Fitting a Minibinder to a Bacterial 8-oxo-dGTP Diphosphatase

A phenylalanine on a strand was the most distinctive residue of this site, an aromatic ring among largely polar neighbors. It belonged to a bacterial 8-oxo-dGTP diphosphatase, and the surface around it took in strands, loops and part of a helix. Every structure and binding verdict below was a prediction drawn from a modelled interface, and none was measured.

The target sequence was: MKRMKIATAAIISRNGKYLIAKRKVGGIVGGKWEFPGGKVDGDESPKGALARELNEELDINANVGEIFDEHVHRYSTGTIKCLAYKIDFFTGKIELKEHDELRWVFPREFDKIDFVGNDKPICKKIRKLYS

The starting binder, a helical protein of 67 residues, was: MLSFEEILEKFKEFLKKSAENDPENMKKGTPEKIVQAFIDAKGYKLTKEEKEKLMKEALKVLEKLEQ

Backbone model:
């Protein structure tokens, strides 16, 4: 049985803006935007993985809240299940550690931003909240 | 592996920095939320008594911010 990888994404909002991060440029590809998060490793829960990733990437301690979106994304190389969680609360100062850039953006700006394919369904769902 | 006393000192340092850097956001928390976020970020496994000790430290900081 082919094992499906699980990825997490954090929905962090403040004053109607959402935190997004630009992937580091490397190799042939890079520079696309994503919601912060990462893959679930080993035996961790998805919420535990997201809390760890937010600490590692952004230097924050987060309470991972309710699931916001759950979808499957298919790449030519395989399939990823994406679990996007609301972040109810966090402490610490958001720092740029693993990404090239951090940006707070309104949902109306999403169309102008080159998101990774896996995160486009999340963008669509957020936009729906404001329609 | 960190001892509880080392974790407690790291938590106190974190509380001080968080209260200094973003006191208004810190006020939105509760002792329970702040402690749970801290231990989840690092994967700590703490006893109920140990969590209560961390919560007492968080409460002290939150009460000071409300003055």
């Amino acid at each position: 049985m082919k094992r499906m990888k699980i990825a997490t994404a954090a929905i962090i909002s403040r004053n109607g803006k959402y935190l997004i991060a630009k992937r580091k440029v490397g190799g042939i590809v890079g520079g696309k935007w994503e919601f912060p998060g990462g893959k679930v490793d080993g035996d961790e829960s998805p919420k535990g993985a997201l809390a760890r990733e937010l600490n590692e990437e952004l230097d924050i301690n987060a309470n991972v809240g309710e699931i916001f979106d759950e979808h499957v994304h298919r790449y030519s190389t395989g399939t990823i299940k994406c679990l996007a969680y609301k972040i109810d609360f966090f402490t610490g100062k958001i720092e740029l550690k693993e990404h090239d850039e951090l940006r707070w953006v309104f949902p109306r700006e999403f169309d102008k931003i080159d998101f990774v394919g896996n995160d486009k369904p999340i963008c669509k769902k957020i936009r729906k909240l404001y329609s | 592996m960190l001892s509880f006393e080392e974790i407690l000192e790291k938590f106190k340092e974190f509380l001080k920095k968080s209260a200094e850097n973003d006191p208004e956001n810190m006020k939105k928390g509760t002792p329970e939320k702040i402690v749970q976020a801290f231990i989840d970020a690092k994967g700590y496994k703490l006893t109920k008594e140990e969590k209560e000790k961390l919560m007492k430290e968080a409460l002290k900081v939150l009460e000071k911010l409300e003055q």

The binder's third helix lay across the target's Asn55, Asn61, Ala62, Asn63 and Phe89. Its first helix reached the target's Asn61, Thr91 and Gly92, while its Asp22 and Asn25 made polar contacts with the target's Arg14. Each mutant was built from, and compared with, the best design so far, called the incumbent.

The first mutant changed Lys33 to Tyr and Ala41 to Gly, both in the binder's third helix. Lys33 had rested against the target's Asn63 and Phe89, with a backbone hydrogen bond to Asn63, and Ala41 had nestled against Asn55 and Asn61. With these swaps introduced, the predicted verdict for binding was severe impairment. The model found no reliable placement for the binder. Glycine removes a methyl group and favors a helix less than alanine does, but the tyrosine could equally have been responsible.

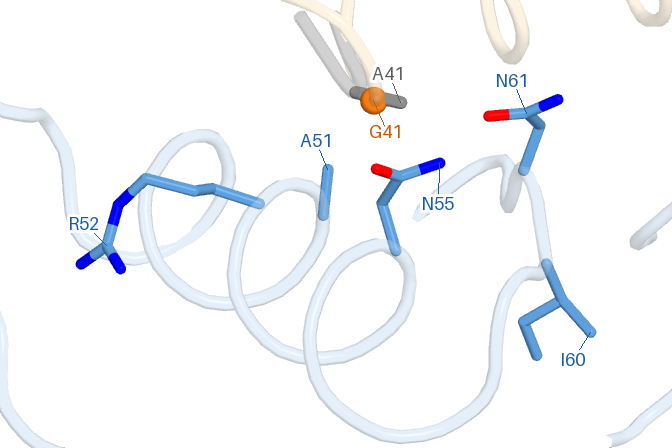
Ala41 to Gly near the target's Asn55 and Asn61, with the old side chain in gray, the new in orange and target residues in blue. Each close-up shows one of several predicted models, with close polar atoms joined by dashes; a bond that most other predictions lack is treated as absent in the text.

The next mutant changed Gln36 to Arg and Ala41 to Lys. Gln36 had only grazed the target's Asn63, whereas Ala41 sat against Asn55 and Asn61. On a quick reading of the prediction, the pair seemed to hurt binding badly. No trustworthy complex emerged. A long lysine may have lacked room there, and added positive charge may have been unwelcome near the target's Arg52.

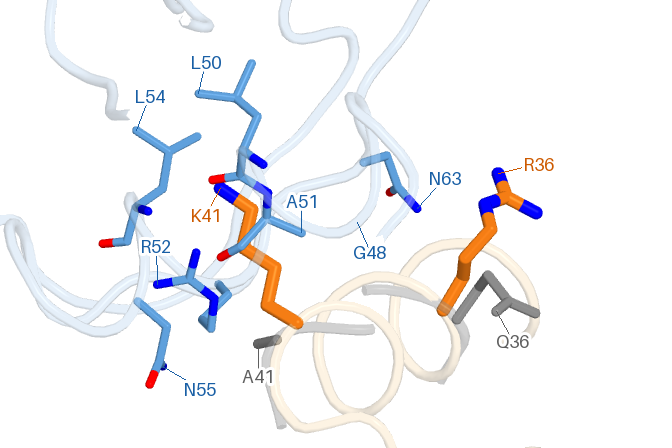
Gln36 to Arg and Ala41 to Lys, overlaid on the earlier pose near the target's Arg52, Asn55 and Asn63.

Phe14 to Tyr, in the first helix, was then combined with Ala37 to Met, in the third. Phe14 had leaned on the target's Asn61, Thr91 and Gly92, and Ala37 on Asn61 and Ala62. The computed outcome was a large loss of binding. The binder's position became uncertain. An alanine in contact implies a close approach, which methionine might have obstructed, although this mutant alone could not separate the swaps.

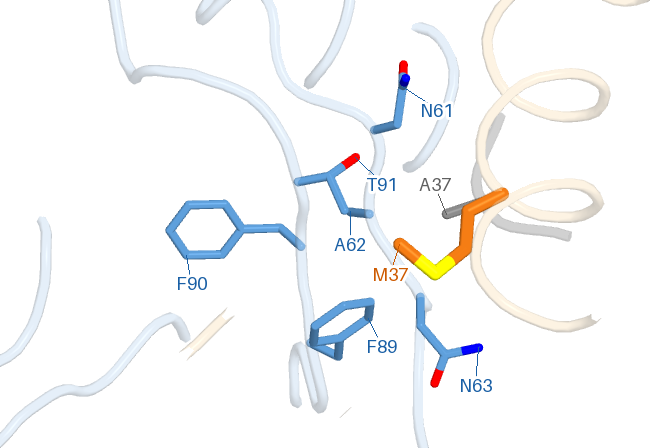
Ala37 to Met beside the target's Asn61, Ala62 and Asn63.

Another mutant changed Ala37 to Asn and Ala41 to Gly. These alanines, a helical turn apart, had flanked the target's Asn61. The predicted outcome for engagement of the target was a heavy loss. No dependable arrangement was found. Both replacements are poorer helix formers than alanine, so they may have disturbed the helix as well as its fit.

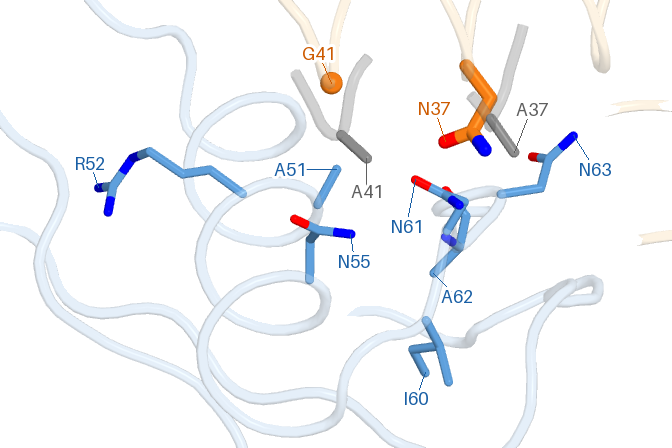
Ala37 to Asn and Ala41 to Gly near the target's Asn55, Asn61 and Ala62.

Ser18 to Gln came next, with Ala37 to Leu. Ser18, in the first helix, had brushed the target's Thr91 and Gly92, and Ala37 had met Asn61 and Ala62. Provided these swaps were present, the binder's hold was expected to loosen greatly. The model could not settle on a binding geometry. Leucine suits helices, so if position 37 was the cause, bulk was a likelier explanation than lost helicity.

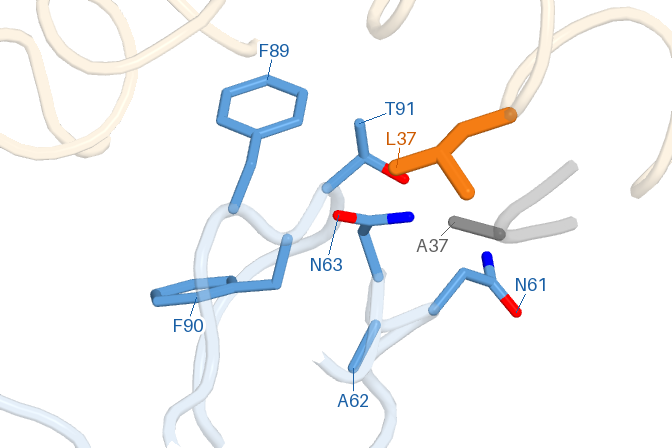
Ala37 to Leu beside the target's Asn61, Ala62 and Phe89.

The following mutant changed Lys33 to Met and Gly43 to Gln. Lys33 had lain against the target's Asn63 and Phe89, while Gly43, in the loop after the third helix, had no lasting contact. Under these swaps, predicted binding was better, and the mutant became the incumbent. Met33 kept the backbone hydrogen bond to Asn63 and the contact with Phe89. Gln43 hydrogen-bonded to the target's Glu44 and the backbone of Gly48, and lay against Arg52. Methionine offered the ring a flexible, uncharged partner, and glutamine extended the interface onto polar ground. Either or both could have brought the gain.

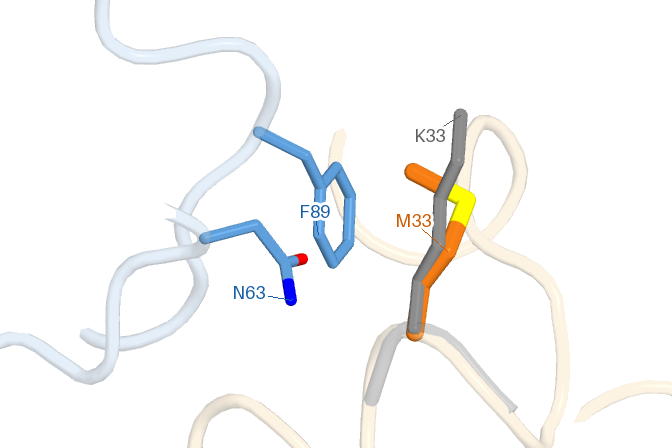
Lys33 to Met beside the target's Asn63 and Phe89.

On this background, Asn25 to Val was paired with Ala41 to Thr. Asn25, in the second helix, had hydrogen-bonded to the target's Arg14 and the backbone of Phe90, and Ala41 still met Asn55 and Asn61. Once these swaps were introduced, the computed verdict was a marked impairment. No credible complex resulted. Valine cannot make side-chain hydrogen bonds, and the branched threonine may have fitted poorly in the space left by alanine.

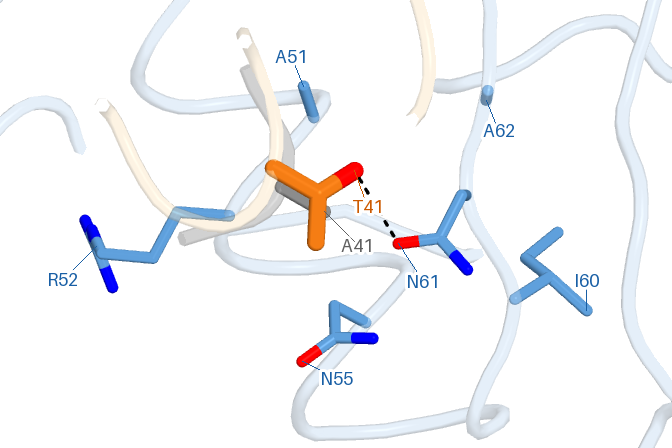
Ala41 to Thr near the target's Arg52, Asn55 and Asn61.

Two loop positions followed, Asp22 to Leu and Gln43 to Thr. In the incumbent, Asp22 only skimmed the target's Arg14, while Gln43 engaged Glu44, Gly48 and Arg52. At a glance, the modelled pair seemed to hurt binding considerably. The docking was too uncertain to interpret. Threonine was perhaps too short to reach glutamine's partners, and leucine removed a negative charge near an arginine.

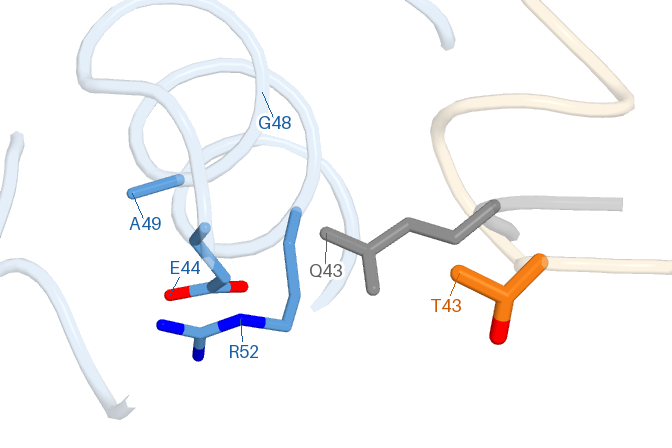
Gln43 to Thr near the target's Glu44, Gly48 and Arg52.

The next mutant changed Met33 to Leu and Asp40 to Asn. Met33 had touched the target's Phe89 and bonded to Asn63 through its backbone. Asp40, in the third helix, had been only loosely adjacent to Gly48, Ala51 and Arg52. The predicted outcome was a steep loss of binding. Yet Leu33 kept methionine's contacts and also pressed on Asn63, and Asn40 stayed as marginal as the aspartate. The contacts did not explain the result.

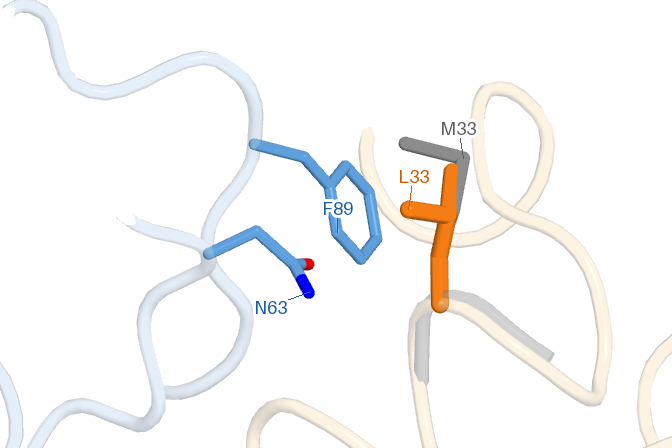
Met33 to Leu beside the target's Asn63 and Phe89.

Gly29 to Ala was then tried with Lys42 to Arg. Gly29, in a loop, had scarcely reached the target's Phe89, and Lys42, at the end of the third helix, had hydrogen-bonded to Asn55. The modelled outcome for engagement of the target was an improvement, and this mutant took over as incumbent. Ala29 now rested on Phe89, and Arg42 bonded to Asn61 in place of Asn55. The binder's Asn25 also came against Phe89, while its Ile34 lost that contact. A better fit around the ring, the new hydrogen bond, or both may have helped.

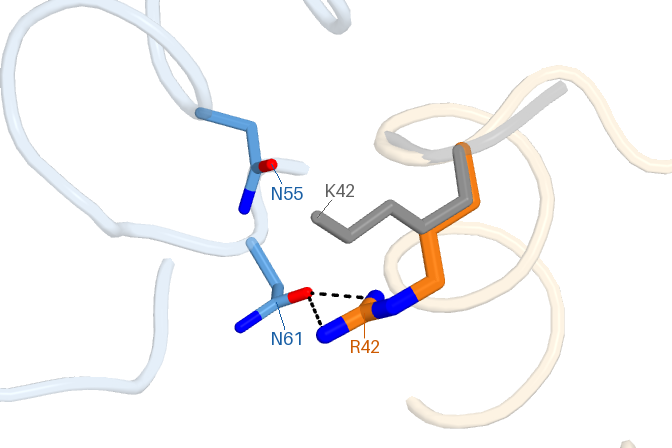
Lys42 to Arg beside the target's Asn55 and Asn61.

The mutant after that changed Asn25 to Tyr and Ala37 to Leu. Asn25 had touched the target's Phe89 and bonded to the Phe90 backbone, and Ala37 remained against Asn61 and Ala62. With both swaps present, the binder's hold was predicted to loosen sharply. No convincing placement appeared. Leu37 had now featured in poor mutants with different partners, which strengthened the suspicion of crowding without clearing the tyrosine.

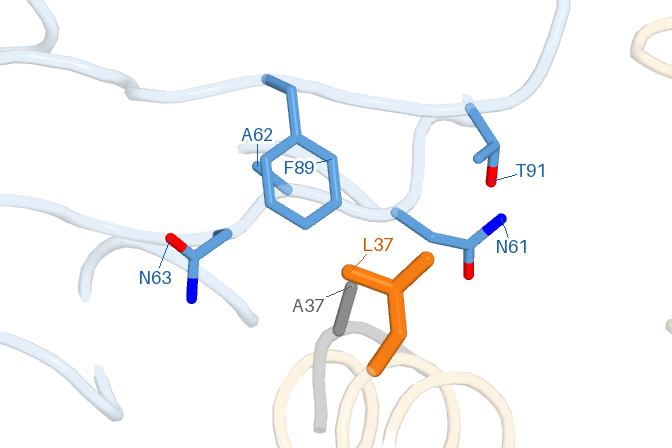
Ala37 to Leu among the target's Asn61, Ala62 and Asn63.

Asn25 to Gln was next combined with Asp40 to Met. Asn25 had engaged the target's Phe89 and Phe90, while Asp40 hovered near Gly48, Ala51 and Arg52. Under these swaps, computed binding was much worse. Gln25 kept the bond to the Phe90 backbone and reached Arg14, but left Phe89. Met40 settled against the target's Lys47 and Val64. The binder's Asp22 gained hydrogen bonds to Thr91 and the Gly92 backbone, and its Ala37 reached Phe89. However, its Ala41 parted from Asn61 and its Gln43 from Arg52. The longer side chains may have shifted the binder, trading established contacts for less useful ones.

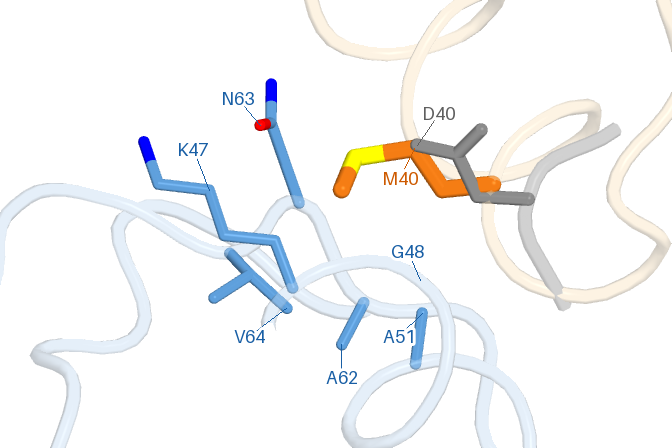
Asp40 to Met near the target's Lys47, Ala51 and Val64.

A further mutant changed Ala37 to Tyr and Gln43 to Leu. Ala37 had sat against the target's Asn61 and Ala62, and Gln43 had engaged Glu44, Gly48 and Arg52. When these swaps were introduced, the expected verdict for binding was serious impairment. The model gave no firm orientation. A ring probably could not fit at position 37, and leucine could not replace glutamine's hydrogen bonds.

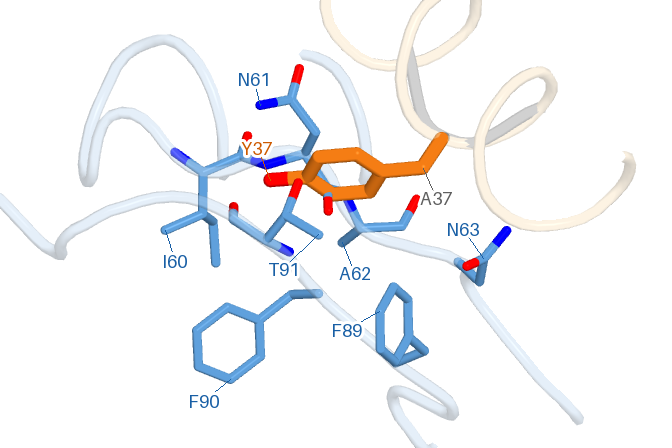
Ala37 to Tyr, overlaid on the earlier pose near the target's Asn61, Ala62 and Phe89.

Phe14 to Tyr was then paired with Asn21 to Glu, both in the first helix. Phe14 had rested on the target's Asn61 and Thr91, and Asn21 had just grazed Lys93. A quick look at the prediction suggested that the pair helped binding, and the mutant became the incumbent. Tyr14 preserved the ring's contacts and added a hydrogen bond to Thr91. Glu21 only brushed Gly92 and Lys93, though attraction to the lysine may have contributed. Because tyrosine was accommodated here, Met37 became the likelier cause of the earlier loss involving Tyr14.

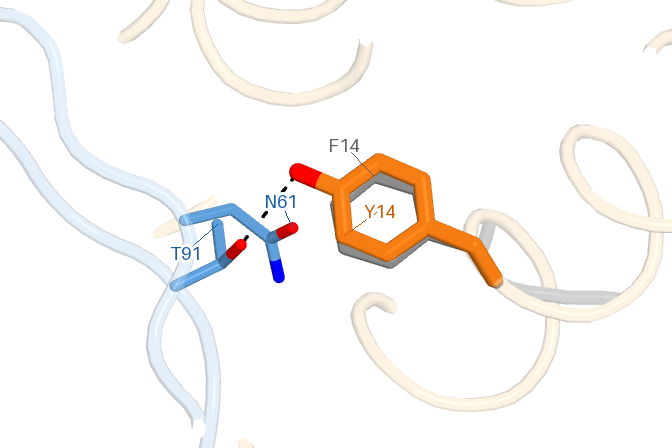
Phe14 to Tyr beside the target's Asn61 and Thr91.

The same positions were varied again, Tyr14 to His and Glu21 to Tyr. Tyr14 had touched the target's Asn61 and bonded to Thr91, while Glu21 lay at the fringe near Gly92 and Lys93. The predicted outcome was no real change in binding, so the incumbent stayed. His14 hydrogen-bonded to Asn61 and Thr91 while still leaning on the latter, and Tyr21 lay against Lys93. Either polar ring seemed able to serve at position 14, unless the swaps had offset each other.

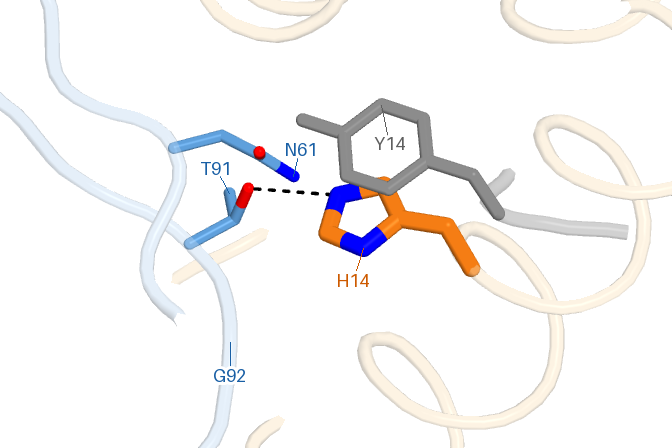
Tyr14 to His beside the target's Asn61, Thr91 and Gly92.

Asn25 to Trp was tried with Ala41 to Leu. Asn25 had met the target's Phe89 and the Phe90 backbone, and Ala41 had met Asn55 and Asn61. The computed outcome for engagement of the target was a major loss. No reliable complex was obtained. Both swaps put large hydrophobic groups in place of compact residues, and either could have spoiled a close fit.

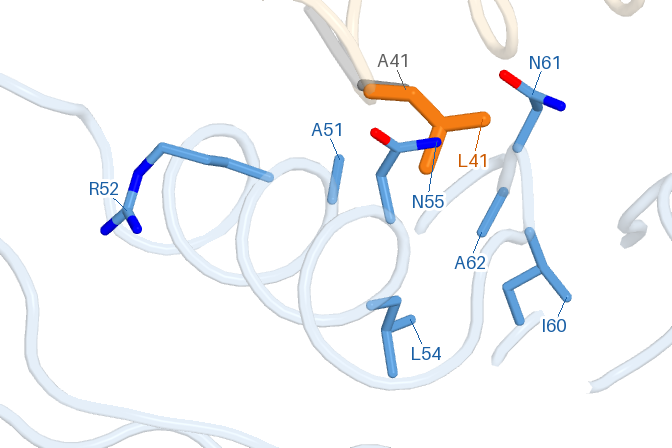
Ala41 to Leu, overlaid on the earlier pose near the target's Ala51, Asn55 and Asn61.

Another mutant changed Ser18 to Asn and Asp40 to Leu. Ser18 had barely reached the target's Thr91, and Asp40 was still at the margin of Gly48, Ala51 and Arg52. Provided these swaps were present, the binder's hold was predicted to stay about the same, and the incumbent was retained. Asn18 rested on Thr91, and Leu40 on the target's Lys47, Gly48, Ala51 and Val64. The binder's Met33 and Ala37 gained contact with Asn63, and its Ile34 returned to Phe89 as Asn25 left it. Evidently position 40 could accept a larger, uncharged residue, but the extra contact brought no net benefit.

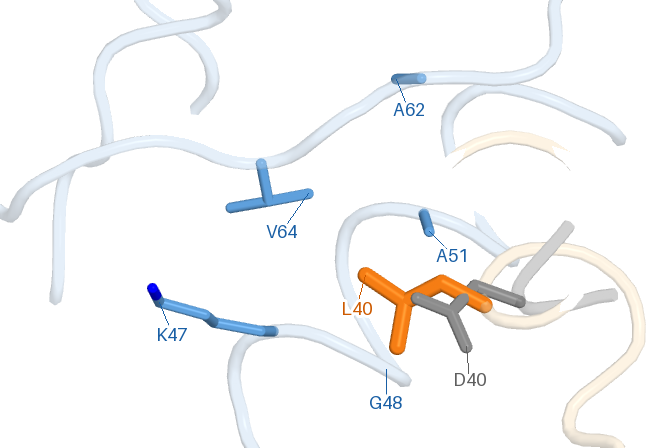
Asp40 to Leu near the target's Lys47, Gly48, Ala51 and Val64.

The best design overall therefore carried Phe14 to Tyr, Asn21 to Glu, Gly29 to Ala, Lys33 to Met, Lys42 to Arg and Gly43 to Gln. It was predicted to bind far better than the start, with a confidently modelled interface.

Its sequence was: MLSFEEILEKFKEYLKKSAEEDPENMKKATPEMIVQAFIDARQYKLTKEEKEKLMKEALKVLEKLEQ

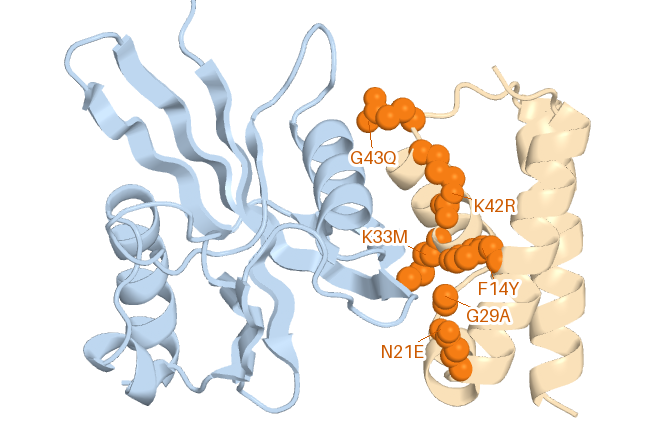
The final complex, with the target in pale blue, the binder in pale orange and side chains that differ from the start as orange spheres.

Since the swaps always came in pairs, the preferences of this target remained inferences. The predictions favored alanine at binder positions 37 and 41, where the third helix lay against the target's Asn55, Asn61 and Ala62. Every mutant that altered either fared far worse, whether with a larger residue or with glycine at 41. Around the target's Phe89, they favored Ala29, the unbranched Met33 and Asn25, whose compact amide also bonded to the Phe90 backbone. No mutant that replaced Asn25 held up, even with glutamine.

Elsewhere the predictions favored hydrogen-bonding side chains of suitable reach: tyrosine or histidine at 14 for the target's Thr91, arginine at 42 for Asn61, and glutamine at 43 for Glu44 and neighboring Arg52. Binder positions 18, 21 and 40 accepted some substitutions, but added contact there gave no computed gain. The changes to avoid were replacing the two central alanines, disturbing Asn25, and exchanging Gln43 for a short or nonpolar side chain.